A minibinder against a streptococcal cyclophilin-like domain

A tryptophan, with its broad indole ring and hydrogen-bonding NH group, was the most distinctive residue of the site on this cyclophilin-like domain-containing protein from Streptococcus. Around it lay strands and loops bearing tyrosines, valines, serines, a glutamate and an arginine. No assay was performed, and every structure and effect on binding described here was a computed prediction.

Target sequence: MKKYLRILFIVMAVLLSACQPSQQNHIHKKVSGEKMIKVSVNNKTFKLLLNDSTAAREFQDSLPLTLKMSDVNGNEKYAVLDRDFTSNNHRAGKIHSGDLKLWAGNGLVLFYDDFSSSYSYTDLGKIVDNSGLADSLGRGSVTVTFEEEN

Starting binder sequence: GKLNASAEKIEENGKTVYVFKATYEDDDTGKKKEKTVKIPADDEEFVIKYKLSKFLESLYEAVLGDDADDEIDDDDVKGFEKLLKLLAKLQNQ

Modelled complex:
């Protein structure tokens, strides 16, 4: 018998977001593979490459998201998503600034420092150019917007 | 396995802090680990829960290692629920 620690939070988080109806003028083409998304923080934008995992596709389908992310341990920003995503946990090993991961099915974690970790996460993607990311995120809570590129 | 946990509320430098102490023992292997974590009481609730979930995983990982799988069982759910019950007791003091 093997055990994985999965912690499911049923938390109804009410986020005050700018109301913006998503208008789709084209038939959505469901294409497998990695997708580039935009991450906006304090008037700076970053490009994040989502991997092709089930969780990453579920995350992409939930966009756009504007989240107030809390700082944890001086190396990561954390927010609870409004639903659980499919987890496929792997031990992190080395974490790099710009890594985006899922904790316990509904925890979105954006890392902004390099360090070793024995914790297990589901990988979602990574920011391709993390220059200035840590400065833009700052040390406290920060509003982060995730949205598809056109 | 068996999780034994306790929690207390203390004051440090005018700030309220929750202190969780836990021991986990895997009945099959006899391995056990003991850990303590301090969590500021003024953290947002979901941050407190996040820190508790990581605390619990650090306890299990040191005992279970690479033999873990992806499935959640009753012991894992009961462990986190126990920590949440301790948190609720401290918040109602």
């Amino acid at each position: 018998m093997k055990k994985y620690l999965r912690i499911l939070f049923i938390v109804m988080a009410v986020l005050l977001s700018a109301c913006q109806p998503s208008q789709q003028n084209h038939i959505h083409k469901k294409v497998s593979g990695e997708k580039m998304i935009k991450v906006s923080v304090n008037n700076k934008t970053f490009k994040l490459l989502l991997n092709d995992s089930t969780a990453a596709r579920e995350f992409q389908d939930s966009l756009p998201l504007t989240l107030k992310m809390s700082d944890v341990n001086g190396n990561e920003k954390y927010a609870v998503l409004d639903r659980d995503f499919t987890s496929n946990n792997h031990r992190a090993g080395k974490i790099h600034s710009g890594d985006l991961k899922l904790w316990a099915g509904n925890g979105l974690v954006l890392f902004y420092d390099d360090f070793s970790s024995s914790y297990s996460y589901t990988d979602l993607g990574k920011i391709v150019d993390n220059s200035g990311l840590a400065d833009s995120l700052g040390r406290g809570s920060v509003t982060v917007t995730f949205e598809e590129e056109n | 396995g068996k999780l034994n946990a306790s929690a207390e509320k203390i004051e440090e430098n005018g700030k309220t802090v929750y202190v969780f102490k836990a021991t986990y023992e895997d009945d099959d292997t006899g391995k056990k680990k003991e850990k303590t974590v301090k969590i500021p009481a003024d953290d947002e609730e979901f941050v407190i829960k996040y820190k508790l979930s990581k605390f619990l995983e650090s306890l299990y990982e040191a005992v279970l290692g690479d033999d873990a799988d992806d499935e959640i069982d009753d012991d894992d759910v009961k462990g986190f629920e126990k920590l949440l019950k301790l948190l609720a007791k401290l918040q109602n003091q």

The 93-residue binder met the site mainly through its first helix, which lay across the target's Tyr78, Trp103 and Tyr119. Every mutation was made in the binder, on the running best, which was initially the starting design.

1. The first mutant combined phenylalanine 46 to tyrosine, serine 53 to phenylalanine and glutamate 57 to isoleucine, all in the first helix. Phe46 had rested against the target's Ser70, Tyr78 and Val80, Ser53 had hydrogen-bonded to Trp103, and Glu57 had touched Trp103 and Tyr119 while bonding to the Ser120 backbone. Carrying these mutations, the binder was predicted to interact more weakly than the running best. The pose shifted, and although Phe53 lay against the target's Trp103 and Tyr119, the hydrogen bonds from positions 53 and 57 disappeared, as did those linking binder Glu44 to Ser70 and binder Glu61 to Arg91. Losing polar contacts may have been the cost, but no single mutation could be blamed.

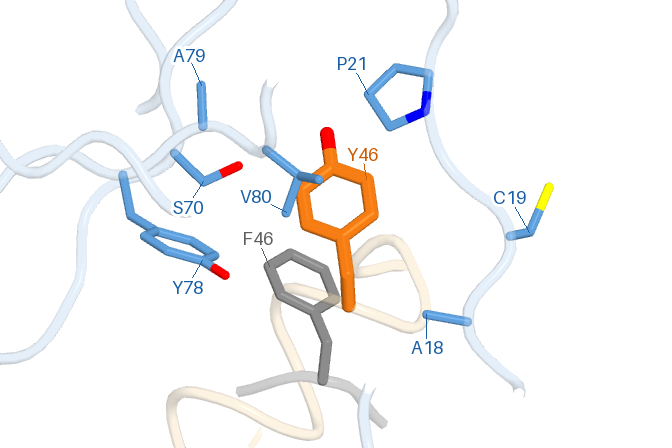
Phenylalanine 46 to tyrosine near the target's Ser70, Tyr78 and Val80, with the old side chain gray, the new one orange and target residues blue. These views use one predicted model apiece and draw its polar contacts as dashes; the discussion ignores those that don't recur across predictions.

2. This mutant combined tyrosine 50 to histidine, serine 53 to phenylalanine and leucine 64 to glutamate. In the first helix, Tyr50 had nestled among the target's Val72, Tyr78 and Trp103 and hydrogen-bonded to Glu76, Ser53 had bonded to Trp103, and Leu64 had made no steady contact. The set amounted to a large loss in predicted binding. The binder could no longer be placed reliably, so there were no new contacts to interpret, and the three effects could not be separated.

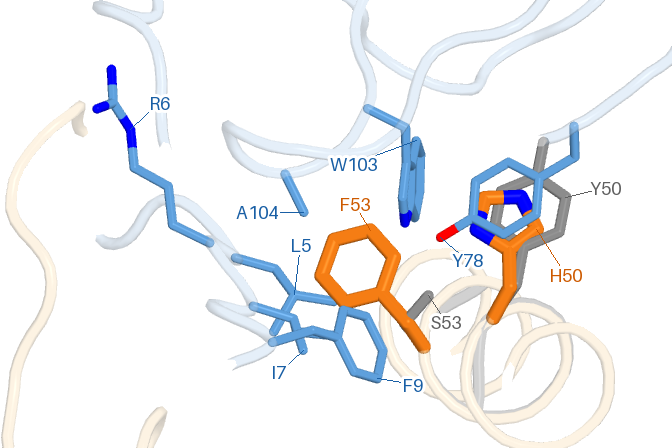
Tyrosine 50 to histidine and serine 53 to phenylalanine, laid onto the earlier pose near the target's Tyr78, Trp103 and Ala104.

3. Aspartate 27 to lysine, phenylalanine 46 to leucine and glutamate 57 to tyrosine came together. Asp27, in a loop, had no lasting target contact; Phe46 had touched the target's Ser70, Tyr78 and Val80, and Glu57 had touched Trp103, Tyr119 and the Ser120 backbone. Predicted binding moved sharply upward, and the mutant became the running best. Tyr57 lay against the target's Trp103, Tyr119 and Ser120, hydrogen-bonding to the last. Leu46 kept only Tyr78, binder Val47 reached Val72, and Lys27 stayed clear. A ring with a hydroxyl plausibly suited the aromatic, serine-edged patch, though this mutant alone could not apportion credit.

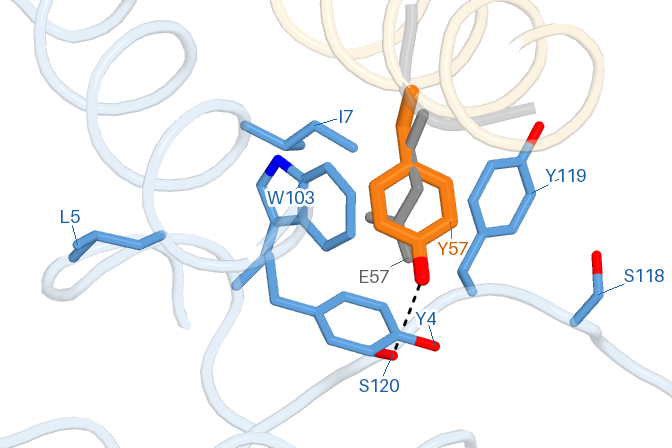
Glutamate 57 to tyrosine beside the target's Trp103, Tyr119 and Ser120.

4. Tyrosine 50 to glycine removed the side chain that had touched the target's Val72, Tyr78 and Trp103 and bonded to Glu76. The substitution greatly reduced predicted affinity, and no trustworthy pose emerged. Glycine offers neither ring nor hydroxyl and tends to destabilize helices. Together with mutant 2, this suggested that Tyr50 anchored the interface.

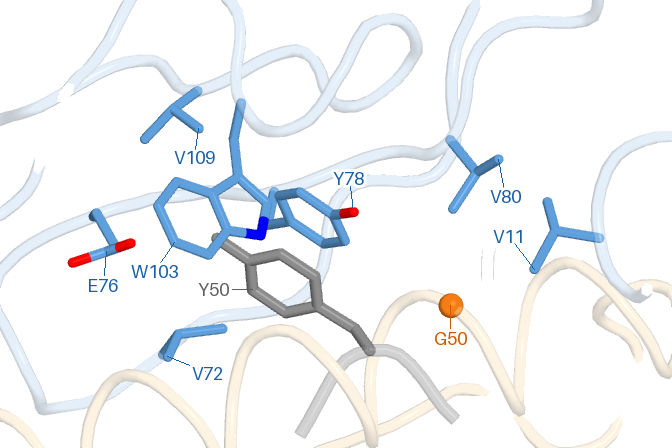
Tyrosine 50 to glycine among the target's Val72, Glu76, Tyr78 and Trp103.

5. Phenylalanine 80 to lysine altered a residue in the binder's third helix that had no steady contact with the target. The modelled grip tightened, and this mutant became the running best. The pose shifted, but Lys80 made no steady contact either, so the contacts did not explain the gain.

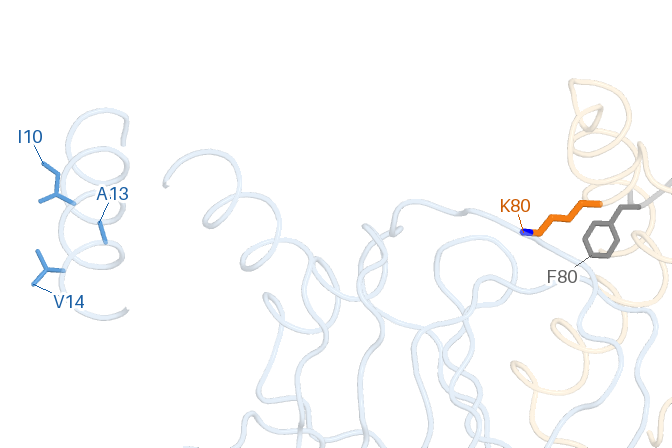
Phenylalanine 80 to lysine, with the target's Ile10, Ala13 and Val14.

6. Lysine 54 to arginine changed a first-helix residue that had formed a salt bridge with the target's Glu76, leaned on Trp103 and Tyr119, and hydrogen-bonded to Tyr121. With arginine, the predicted interaction was far weaker than that of the running best. Arg54 kept Glu76 and Tyr119 and reached Val72, but lost Trp103 and Tyr121. As the pose shifted, binder Glu44 let go of Ser70 and Ser141. Charge alone was apparently insufficient, and the broader guanidinium group may have fitted poorly.

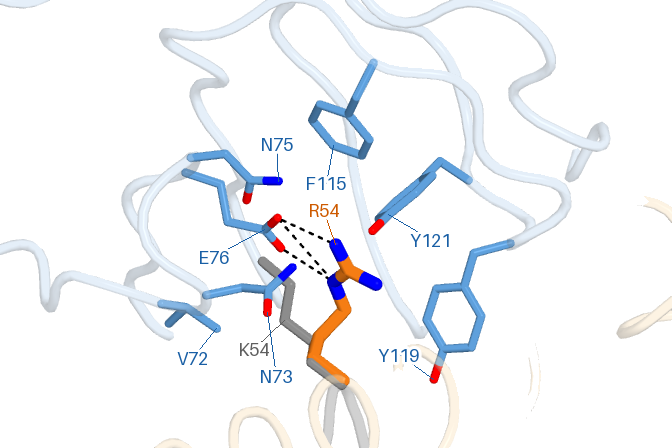
Lysine 54 to arginine near the target's Glu76, Tyr119 and Tyr121, with the old binder laid onto the new pose.

7. Valine 47 to isoleucine enlarged a first-helix side chain that had rested against the target's Val72. This was a loss for predicted binding. Ile47 touched the target's Ser70 as well as Val72, but the pose moved, breaking hydrogen bonds from binder Glu44 to Ser141 and binder Tyr57 to Ser120. The added carbon may have nudged the helix out of alignment.

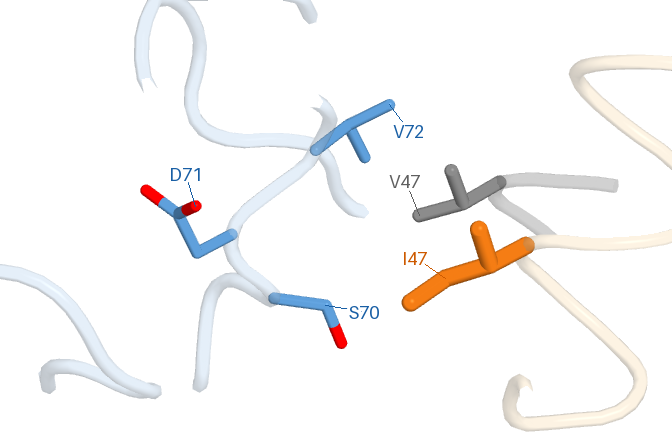
Valine 47 to isoleucine beside the target's Ser70, Asp71 and Val72, with the old binder laid onto the new pose.

8. Glutamate 61 to isoleucine replaced the first helix's salt-bridge partner for the target's Arg91. Predicted binding turned steeply downward. Ile61 found no steady contact, probably because a short, branched hydrocarbon could neither reach the arginine well nor accept a hydrogen bond from it.

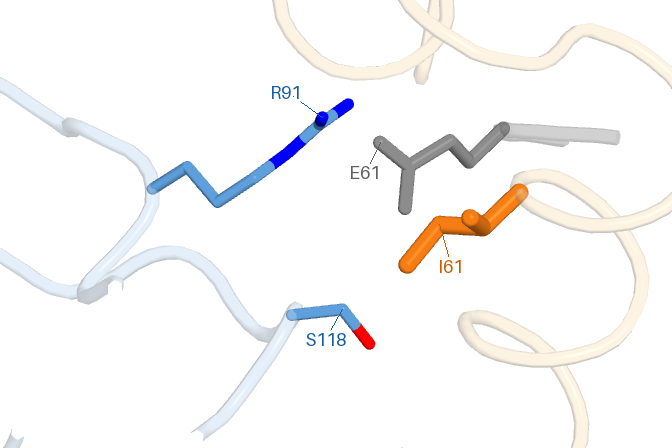
Glutamate 61 to isoleucine near the target's Arg91 and Ser118.

9. Valine 47 to asparagine put an amide where valine had met the target's Val72. The substitution markedly reduced computed affinity. Asn47 kept that contact and hydrogen-bonded to the target's Ser70 and the Asp71 backbone. However, the pose shifted, binder Glu44 lost Ser70 and Ser141, and binder Tyr57 lost its bond to Ser120. The new hydrogen bonds seemed to come at the expense of better-placed ones.

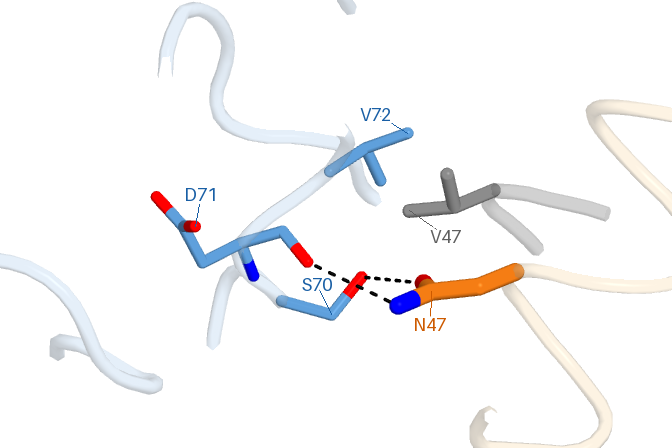
Asparagine in place of valine 47 beside the target's Ser70, Asp71 and Val72, with the old binder laid onto the new pose.

10. Glutamate 44 to lysine reversed the charge of a loop residue, just before the first helix, that had hydrogen-bonded to the target's Ser70 and Ser141. The predicted grip loosened greatly. Lys44 held only Ser141. A carboxylate can accept hydrogen bonds from separate hydroxyls, an arrangement that lysine's amine probably could not reproduce.

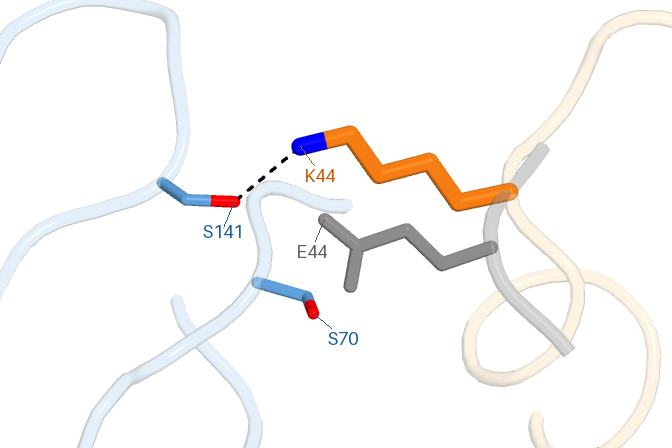
Glutamate 44 to lysine near the target's Ser70 and Ser141.

11. Glutamate 44 to aspartate kept the carboxylate that had engaged the target's Ser70 and Ser141, on a shorter stem. Carrying it, the binder was expected to interact far more weakly than the running best. Asp44 only grazed Ser70, the pose shifted, and binder Leu46 left the target's Tyr78. Reach appeared to matter along with charge.

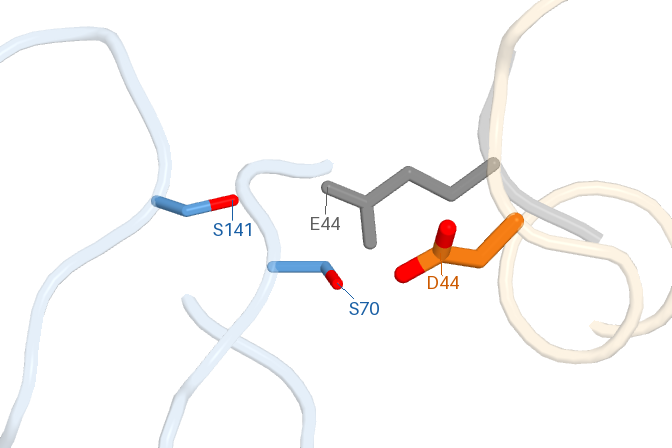
Glutamate 44 to aspartate near the target's Ser70 and Ser141.

12. Valine 47 to threonine exchanged a methyl for a hydroxyl in the side chain touching the target's Val72. For predicted binding, this was a heavy loss. In a shifted pose Thr47 met the target's Tyr78 instead, binder Leu46 lost that ring, and binder Glu44 lost its serine bonds. Since threonine has nearly valine's shape, the three substitutions here suggested a need for both small size and nonpolar character.

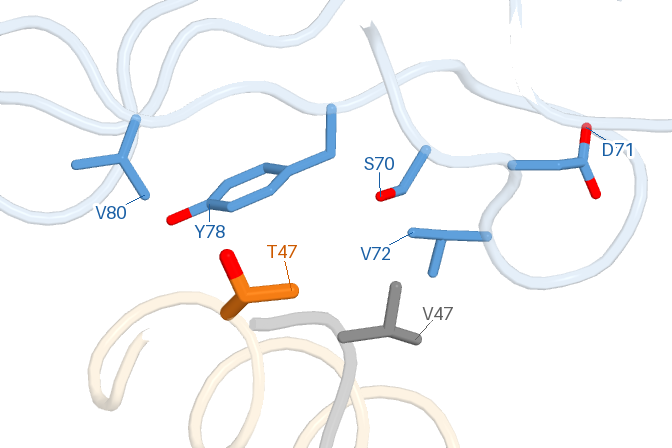
Valine 47 to threonine near the target's Ser70, Val72 and Tyr78.

13. Leucine 46 to phenylalanine restored the starting residue where leucine had touched the target's Tyr78. The direction of predicted binding was downward. Phe46 again covered the target's Ser70, Tyr78 and Val80, but binder Glu44 lost its bond to Ser141, perhaps displaced by the ring. By isolating this position, the mutant suggested that leucine had contributed to the gain in mutant 3, despite touching less of the target.

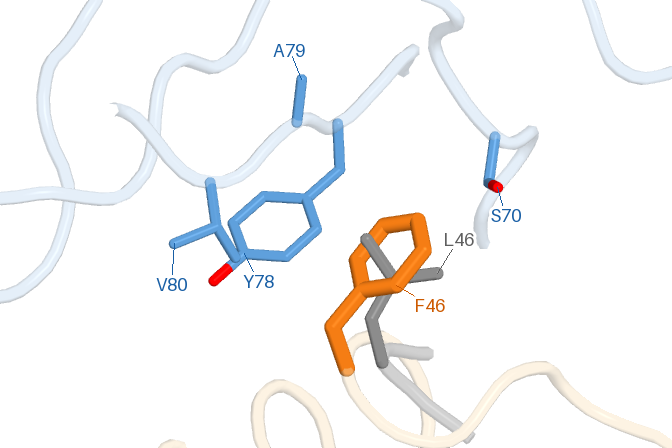
Leucine 46 to phenylalanine beside the target's Ser70, Tyr78 and Val80.

14. Glutamate 44 to leucine placed a hydrocarbon at the position that had bonded to the target's Ser70 and Ser141. The substitution strongly reduced modelled affinity. The binder took up a different pose, with Leu44 making no lasting contact. Like the lysine and aspartate mutants, it implied that glutamate's hold on the serines helped to position the binder.

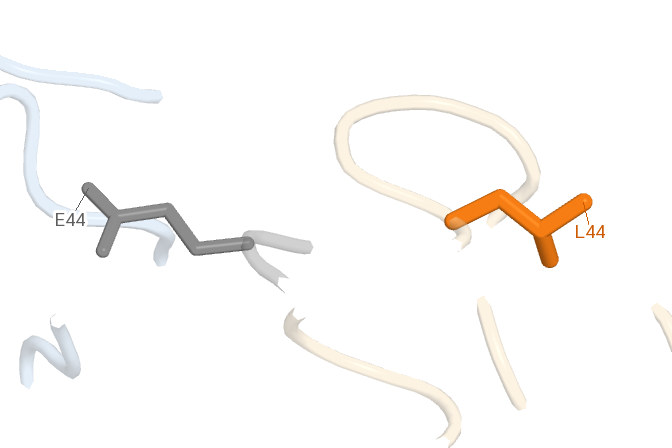
Glutamate 44 to leucine, with the old binder laid onto the new pose and no target residue close enough to draw.

15. Tyrosine 57 to leucine replaced a ring that, in the running best, lay against the target's Trp103 and Ser120 and hydrogen-bonded to that serine. The computed grip became much looser. Leu57 touched the target's Trp103 and Tyr119 but not Ser120. Nonpolar contact alone seemed inadequate, although the contributions of ring and hydroxyl could not be distinguished.

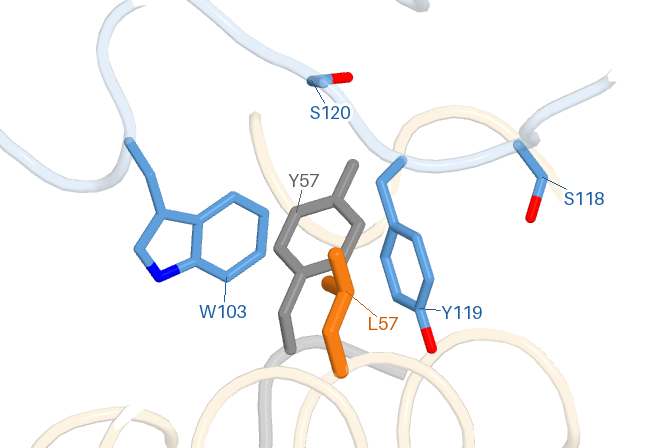
Tyrosine 57 to leucine among the target's Trp103, Tyr119 and Ser120.

16. Glutamate 61 to tyrosine put a neutral aromatic residue in place of the salt bridge to the target's Arg91. Carrying it, the binder formed a stronger predicted interaction, and the mutant became the running best. Tyr61 both hydrogen-bonded to Arg91 and lay against it, possibly allowing a cation–π attraction. Set beside the isoleucine mutant, this suggested that the position needed to engage the arginine but did not need a charge.

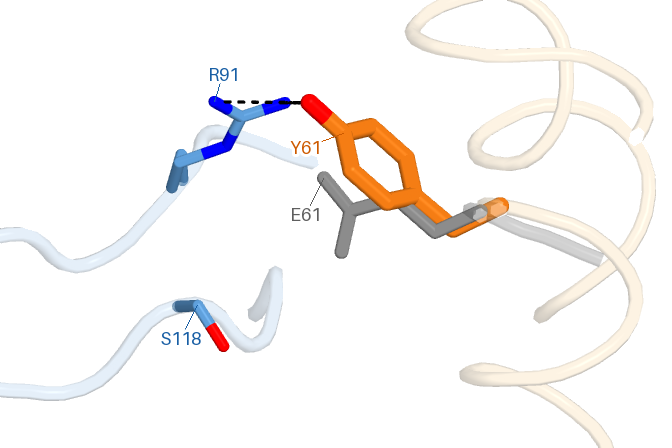
Glutamate 61 to tyrosine near the target's Arg91 and Ser118.

17. Aspartate 66 to asparagine neutralized a second-helix residue that had formed a salt bridge with the target's Arg91. This was essentially a non-event for predicted binding, and the running best was retained. Asn66 hydrogen-bonded to Arg91, and binder Tyr50 gained contact with the target's Glu76. A neutral acceptor apparently served about as well as the carboxylate.

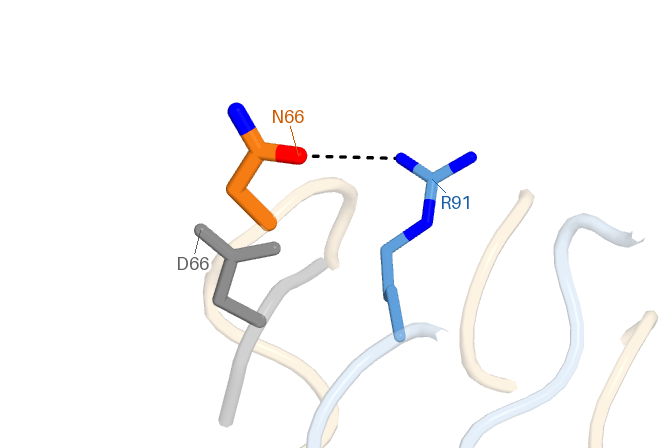
Aspartate 66 to asparagine beside the target's Arg91.

The best design overall was mutant 16, with a confidently modelled interface and far better predicted binding than the start. It carried aspartate 27 to lysine, phenylalanine 46 to leucine, glutamate 57 to tyrosine, glutamate 61 to tyrosine and phenylalanine 80 to lysine.

Final binder sequence: GKLNASAEKIEENGKTVYVFKATYEDKDTGKKKEKTVKIPADDEELVIKYKLSKFLYSLYYAVLGDDADDEIDDDDVKGKEKLLKLLAKLQNQ

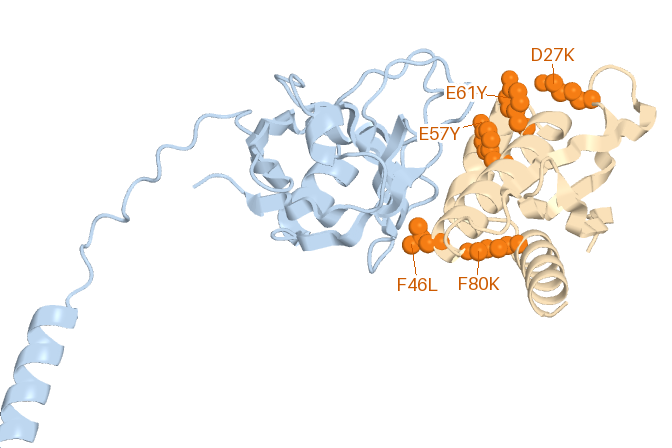
The whole final complex, with the target pale blue, the binder pale orange and side chains that differ from the start as orange spheres.

Against this target, the predictions favored a helix presenting Tyr50 to the target's Val72, Glu76, Tyr78 and Trp103, Lys54 to Glu76 and Tyr121, and Tyr57 to Trp103, Tyr119 and Ser120. At one end they favored a full-length glutamate at binder position 44 for the target's Ser70 and Ser141, with leucine at 46 against Tyr78 and valine at 47 against Val72. At the other, the target's Arg91 was best met by tyrosine at 61, with aspartate or asparagine at 66. Lysine at 80 helped for reasons that remained unclear. Binder Ser53, at Trp103, and Asp69, Ile72 and Asp73, near the target's Asn89, made contacts that were never tested individually.

The predictions disfavored extra bulk at binder positions 46, 47 and 54, polarity at 47, removal of the side chain at 50, and plain hydrocarbons at 44, 57 and 61. Added local contacts did not pay when the pose shifted and established hydrogen bonds were lost.